Fitting a nanobody to a bacterial BON domain-containing protein

A tryptophan on a short helix sits at the centre of the site considered here, on a bacterial BON domain-containing protein. A second tryptophan lies one turn away, and two loops and another helix complete the surface. Every structure and outcome below comes from a computed prediction of the interface, and no affinity has been measured.

The target sequence is: MQQMEIRIKGQIDRNWADWFGGLTITHTENGETVLTGPVRDQAALHGLLSRLADLGLPLVSVTSTGMSIEKPTGDHTTRKA

The starting nanobody is: EVQLLESGGGLVQPGGSLRLSCAASGRTSGIAIMGWFRQAPGKGREFVATIVWSTGRTYYGDSVKGRFTISRDNSKNTAYLQMNSLRAEDTAVYYCAALVRSYSGGRIRDVSGYWGQGTQVTVSS

Structure prediction before any mutation:
Amino acid sequence: MQQMEIRIKGQIDRNWADWFGGLTITHTENGETVLTGPVRDQAALHGLLSRLADLGLPLVSVTSTGMSIEKPTGDHTTRKA
Amino acid sequence: EVQLLESGGGLVQPGGSLRLSCAASGRTSGIAIMGWFRQAPGKGREFVATIVWSTGRTYYGDSVKGRFTISRDNSKNTAYLQMNSLRAEDTAVYYCAALVRSYSGGRIRDVSGYWGQGTQVTVSS
Repeated sequence: MQQMEIRIKGQIDRNWADWFGGLTITHTENGETVLTGPVRDQAALHGLLSRLADLGLPLVSVTSTGMSIEKPTGDHTTRKA
Repeated sequence: EVQLLESGGGLVQPGGSLRLSCAASGRTSGIAIMGWFRQAPGKGREFVATIVWSTGRTYYGDSVKGRFTISRDNSKNTAYLQMNSLRAEDTAVYYCAALVRSYSGGRIRDVSGYWGQGTQVTVSS
């Protein structure tokens, strides 16, 4: 399992959790919706990301937690908006 | 901004069929998906089905695959959920749902979720 954090601009309430694979939905004061929690496997992750891409949702970031992912600060390809 | 008006629902025997409709009105040009969730007493809202508005691509919850079909009529801004082979465990309030993009300066600024009023579906002998 892989712990994920996905940030989306906008207001999507907690009733949508099951659509997003049962991830926990929280909100920031900056108008972002934050999805956090475990994603079962790589196929489930790709399915979730494909749904987000198909919908054209305004993603702010996608981060894996608890993985040995190099801090994205050095790679820069995650655009800051 | 977007209002979702649901119709359909009711009481049906196991094995029966129902068709739900959801008409969107207001600022509908930003609709990204429409679909249904359902909520049985004491439970959270379970994903049932969604349809991507621009492409017609569909997604289904595991518990309804093969029995439910979602479709759309873009000219009426309306989604339909055909529910076949209904079972007692399908009993719930069904909520139409939409994710809608908003724009600023011609660019997507954010996305918001909207819900219909809910309609009761009861499957009992």

Residues are numbered sequentially along each chain, without an antibody numbering scheme. The central tryptophan is target Trp16, and its neighbour is Trp19. The binder meets them with its framework and its three variable loops, CDR1, CDR2 and CDR3. Each mutant is made from the current lead, initially the starting nanobody, and its edits are kept only if it outperforms that lead.

The first mutant combines A32T in CDR1 with D110P and S112T in CDR3. Binder Ala32 touches target Leu55, Asp110 lies against target Lys9 and Gly10, and Ser112 grazes target Gln11. Predicted binding is much weaker. Thr32 keeps its contact, but Pro110 only brushes Gln11 and Thr112 has no steady partner. Proline restricts the backbone and may distort the stretch of CDR3 that pairs with the target.

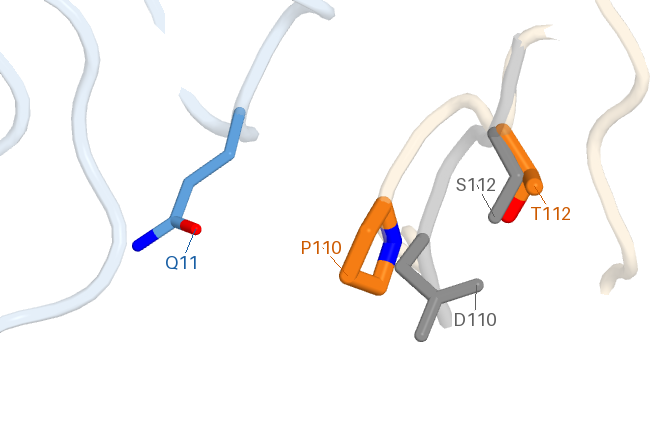
D110P and S112T near target Gln11, with the old binder laid onto the new pose, old side chains gray, new ones orange and target residues blue. Only one of the repeated predictions is pictured each time, with dashes for its possible hydrogen bonds; the text follows the consensus of the predictions, so the two can differ.

Next come T50L in CDR2, where threonine rests on target Trp19, and A98W in CDR3, where alanine scarcely reaches target Trp16. Predicted affinity is lower. Both new residues make much the same contacts as the old, so the contacts do not explain the decline.

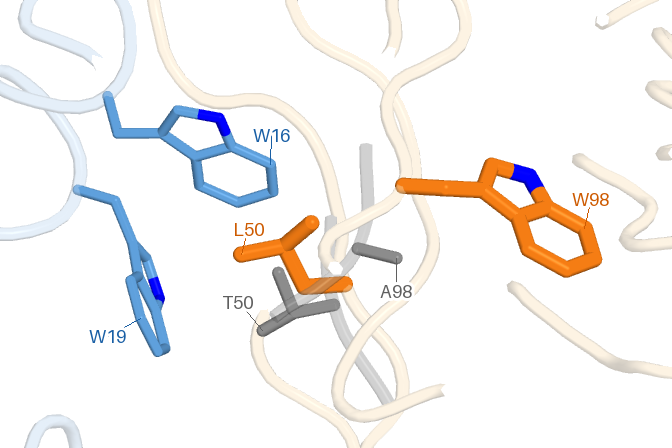
T50L and A98W beside target Trp16 and Trp19.

L99P and G113S both alter CDR3. Binder Leu99 lies against target Ile12 and Trp16, while Gly113 shares a backbone hydrogen bond with target Gln11. By the model, this mutant is far less likely to bind. Pro99 touches target Trp16 and Leu55, and Ser113 trades the backbone bond for a hydrogen bond to Trp16 and contact with target Asp13. The lost pairing or the rigid proline could be responsible.

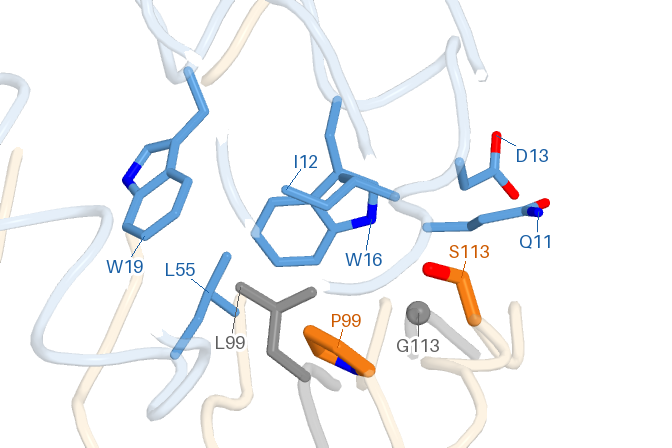
L99P and G113S among target Gln11, Ile12, Asp13, Trp16 and Leu55.

I33F is paired with A98T. Ile33 in CDR1 spans target Trp16, Trp19 and Leu55, whereas binder Ala98 is at the fringe of Trp16. The pair is predicted to diminish binding. Phe33 keeps the same partners, Thr98 stays marginal, and binder Leu99 gains contact with target Leu57. No lost contact accounts for the result, though a flat ring may fit less well than isoleucine.

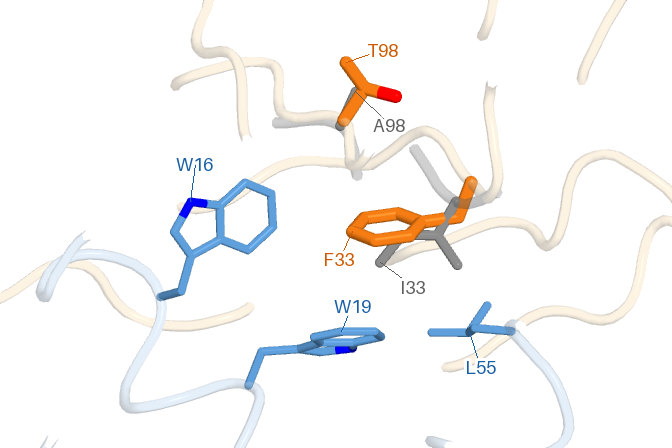
I33F and A98T with target Trp16, Trp19 and Leu55.

T50W enlarges the threonine beside target Trp19, and V111M replaces a CDR3 valine that touches target Ile12, Leu57 and Pro58 while its backbone bonds to target Lys9 and Gln11. Predicted affinity is far lower, and the model cannot place the binder reliably. There are no new contacts to interpret, but crowding at either position is plausible.

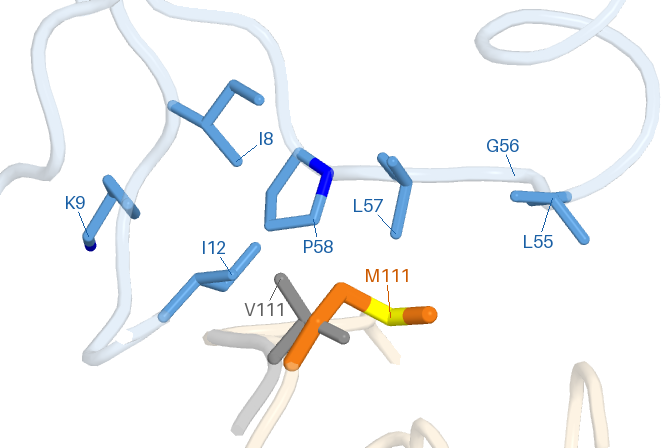
V111M, laid onto the earlier design's pose, near target Lys9, Ile12, Leu57 and Pro58.

Another mutant carries I108A, R109K and G113N, all in CDR3. Binder Ile108 touches target Pro58, Arg109 skims target Lys9 and Pro58, and Gly113 makes its backbone bond to target Gln11. Predicted binding is stronger, and this becomes the current lead. Asn113 hydrogen-bonds to the backbone of target Gln11 and Asp13 and nestles against Ile12 and Asp13, while Ala108 and Lys109 make only glancing contacts. Elsewhere, binder Thr50, Arg101 and Val111 gain contacts with target Trp16, Gly56 and Gly10, respectively. An amide suits exposed backbone because it both donates and accepts hydrogen bonds, so Asn113 may contribute, although the three edits are not tested separately.

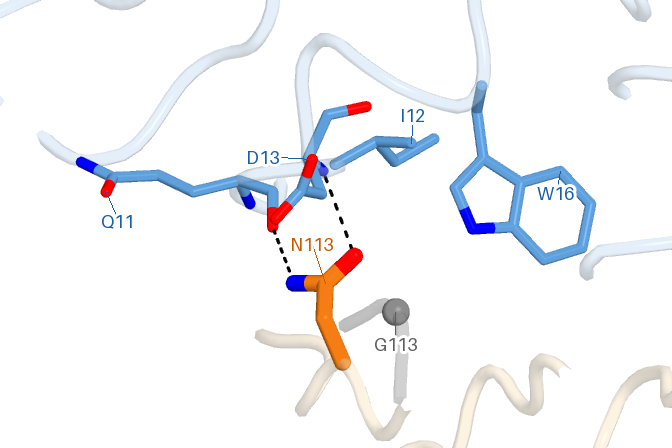
G113N beside target Gln11, Ile12, Asp13 and Trp16.

A32S, T50Y and Y59F are made on this lead. Binder Ala32 grazes target Leu55, and Thr50 now touches both tryptophans and hydrogen-bonds to Trp19. Tyr59 in CDR2 lies on target Trp19 and Arg51 and hydrogen-bonds to target Asp54. Predicted binding is far weaker, with no dependable arrangement of the complex. Tyrosine may be too large at position 50, and phenylalanine lacks the hydroxyl needed for the Asp54 bond.

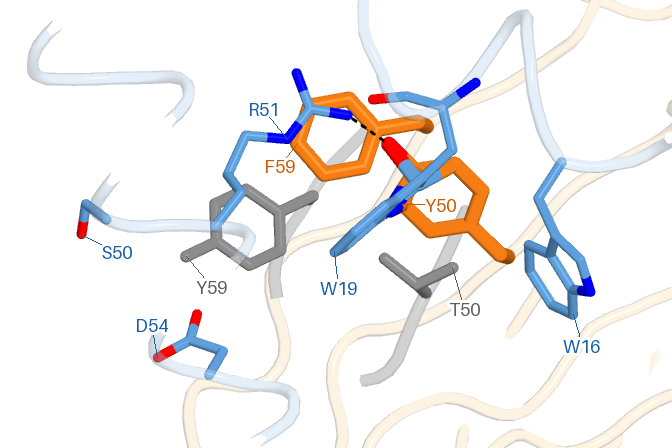
T50Y and Y59F with target Trp16, Trp19, Arg51 and Asp54.

Y59I changes the same tyrosine, alongside L99A, which shortens a leucine now touching target Trp16 and Leu55. These edits are predicted to diminish binding greatly. Ile59 retains only target Arg51, Ala99 retains only Trp16, and the contacts recently gained by binder Thr50, Arg101 and Val111 disappear. The smaller side chains probably cannot bridge the two target helices.

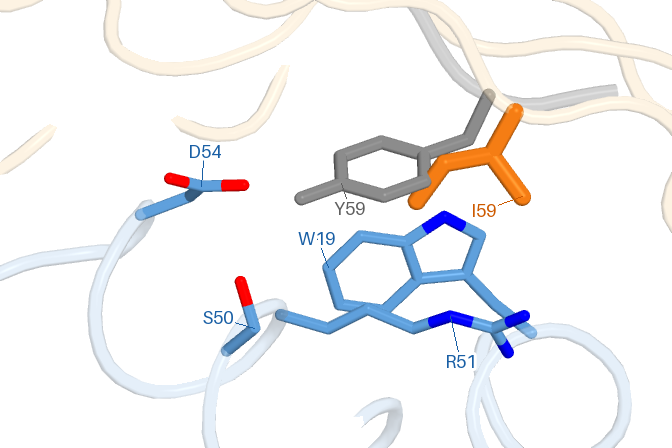
Y59I near target Trp19, Ser50, Arg51 and Asp54.

The next mutant has L99I, R101S and N113Q. Besides the bridging leucine and the asparagine on the target loop, it changes Arg101 in CDR3, which bonds to the backbone of target Leu55 and touches Gly56. Modelled affinity is much lower. Ile99 and Gln113 preserve their predecessors' partners, and Gln113 adds a hydrogen bond to target Trp16, but Ser101 hardly reaches Leu55 and binder Val111 loses target Gly10. Lost reach at position 101 is one possible cause.

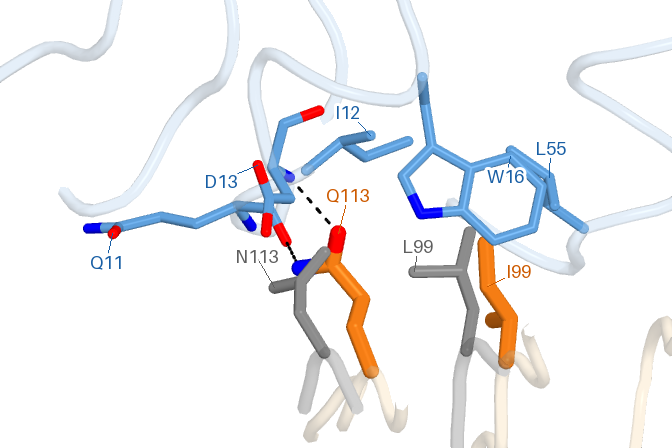
N113Q and L99I with target Gln11, Ile12, Asp13, Trp16 and Leu55.

A98M and R101I replace the alanine at the edge of target Trp16 and the arginine bonded to target Leu55. The pair is predicted to boost binding, and both edits join the current lead. Met98 remains peripheral, while Ile101 gives up the hydrogen bond and settles against target Leu57. Binder Ala108 also closes onto target Leu57 and Pro58. Better burial of this nonpolar patch may explain the gain, though Met98 could help by shaping CDR3.

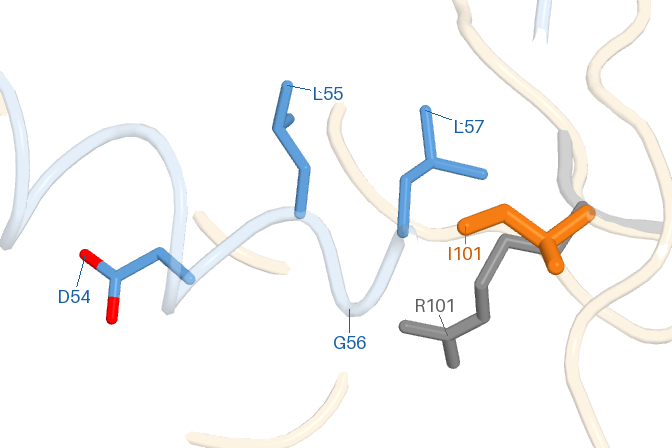
R101I beside target Asp54, Leu55, Gly56 and Leu57.

R57S, I101A and D110A follow. Arg57 in CDR2 forms a salt bridge with target Asp54, binder Ile101 covers target Leu57, and binder Asp110 now has only faint contacts. The model finds this mutant much less likely to bind. Ser57 and Ala101 merely brush their partners, Ala110 has none, and binder Tyr59, Leu99 and Val111 also lose contacts. Removing a charge pair and a hydrophobic contact together probably loosens the interface.

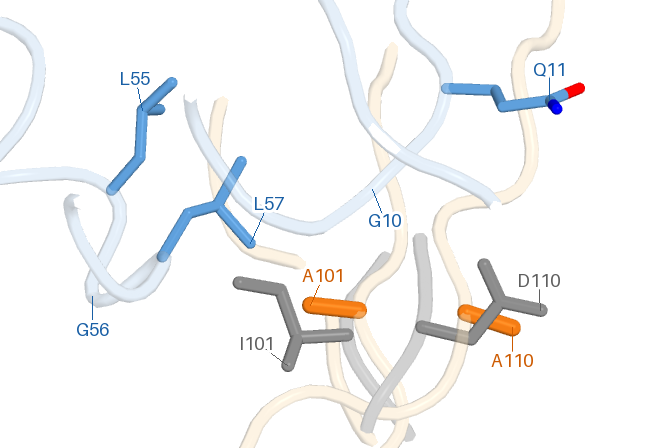
I101A and D110A near target Gly10, Gln11 and Leu57.

I33W and R57H alter the isoleucine spanning target Trp16, Trp19 and Leu55 and the arginine paired with target Asp54. Predicted affinity is sharply lower. Trp33 keeps those neighbours, and His57 offers a hydrogen bond in place of the salt bridge. Binder Thr50 loses Trp16 and Leu99 loses Leu55, suggesting that the large ring displaces nearby side chains, while a mostly neutral histidine would attract aspartate less.

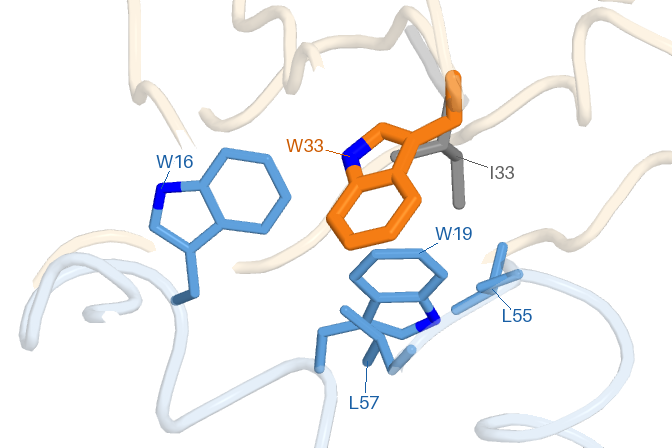
I33W among target Trp16, Trp19, Leu55 and Leu57.

A32Y, L99M and N113Y change the alanine near target Leu55, the leucine between target Trp16 and Leu55, and the asparagine bonded to target Gln11 and Asp13. Computed binding is much weaker. Tyr32 finds no steady partner, Met99 loses Leu55, and Tyr113 reaches Trp16 but forfeits the Asp13 backbone bond. Binder Val111 loses contact with target Gly10 and Gln11, so the tyrosine at 113 may push CDR3 away from that loop.

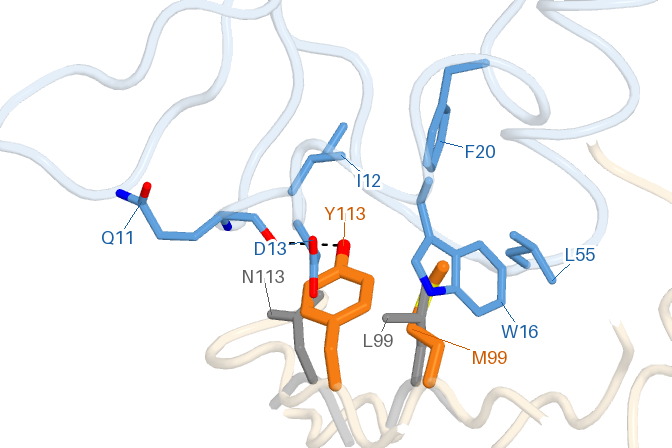
N113Y and L99M with target Gln11, Asp13, Trp16 and Leu55.

I33L and L99A edit two binder residues that both touch target Trp16 and Leu55. This mutant is far less likely to bind, by the model, which settles on no trustworthy pose. Reshaping one side chain while shortening the other may leave the hydrophobic centre poorly filled.

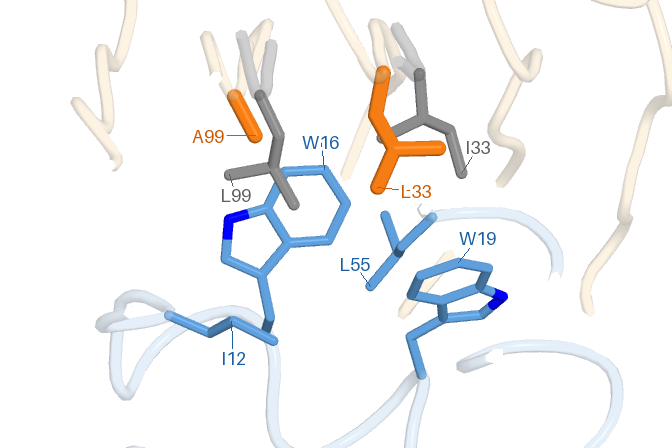
I33L and L99A near target Ile12, Trp16, Trp19 and Leu55.

T50R and N113S replace the threonine against both target tryptophans and the asparagine along the target backbone. Predicted binding is far weaker, and the binder's placement is again uncertain. Arginine would bring bulk and charge to a seemingly tight space, and serine may be too short to reproduce the amide's bonds.

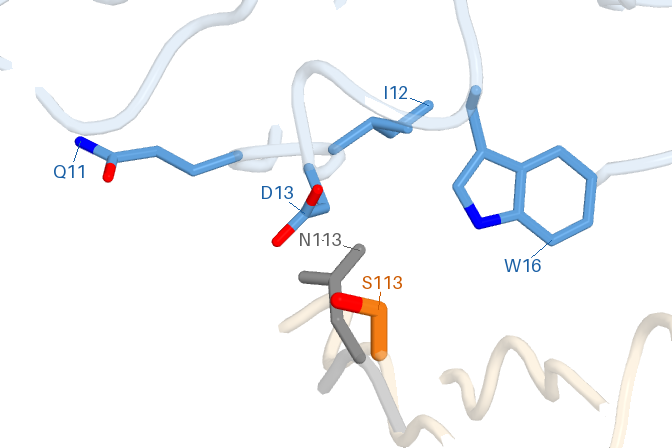
N113S, laid onto the earlier design's pose, beside target Gln11, Ile12, Asp13 and Trp16.

Y59R and L99R substitute the tyrosine on target Trp19, Arg51 and Asp54 and the leucine on target Trp16 and Leu55. Together they are predicted to diminish binding severely. Arg59 forms a salt bridge with Asp54 and Arg99 bonds to the Leu55 backbone, but each leaves its tryptophan. Binder Thr50 also loses its bond to Trp19, and Ile101 parts from target Leu57. The new polar contacts apparently cannot repay the lost nonpolar ones.

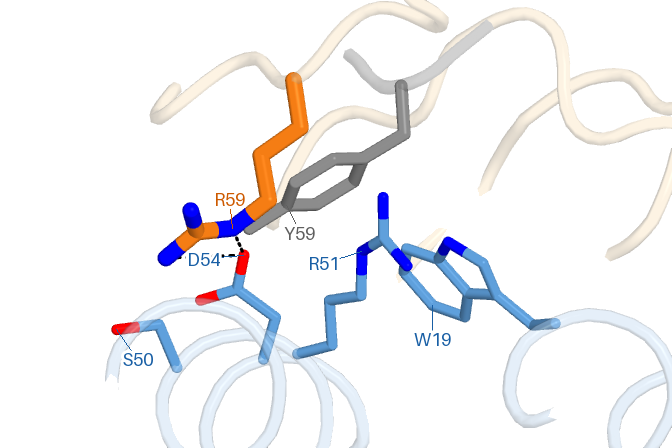
Y59R near target Trp19, Ser50, Arg51 and Asp54.

The best design overall carries A98M, R101I, I108A, R109K and G113N. Its interface is confidently modelled, and its predicted binding is much stronger than that of the starting nanobody.

Its sequence is: EVQLLESGGGLVQPGGSLRLSCAASGRTSGIAIMGWFRQAPGKGREFVATIVWSTGRTYYGDSVKGRFTISRDNSKNTAYLQMNSLRAEDTAVYYCAMLVISYSGGRAKDVSNYWGQGTQVTVSS

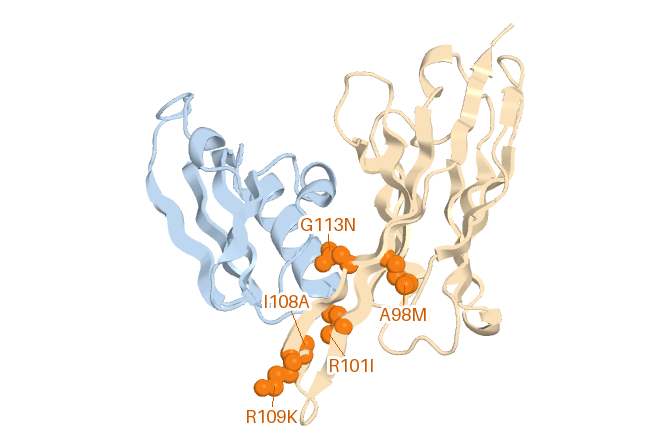
The whole final complex, with the target pale blue, the binder pale orange and side chains that differ from the start shown as orange spheres.

The predictions favor a binder that closely covers target Trp16, Trp19 and Leu55. Aliphatic Ile33 and Leu99 and a small, hydrogen-bonding Thr50 do this, supported by Ala97 and the framework aromatics Phe37, Phe47 and Trp115. Binder Tyr59 supplies a ring for Trp19 and a hydroxyl for target Asp54, which also pairs with the positive charge of binder Arg57. In CDR3, the favored arrangement places nonpolar Ile101, Ala108 and Val111 around target Leu57, with the short amide of Asn113 against the backbone of target Gln11 and Asp13.

Because the edits come in groups, these individual preferences remain inferences. The predictions argue against bulk at binder position 50, aromatic rings at 33, proline at 99 or 110, very short side chains at 101, and replacing Arg57, Tyr59 or Leu99. They favor adding polar contacts at the rim only while the two tryptophans stay covered.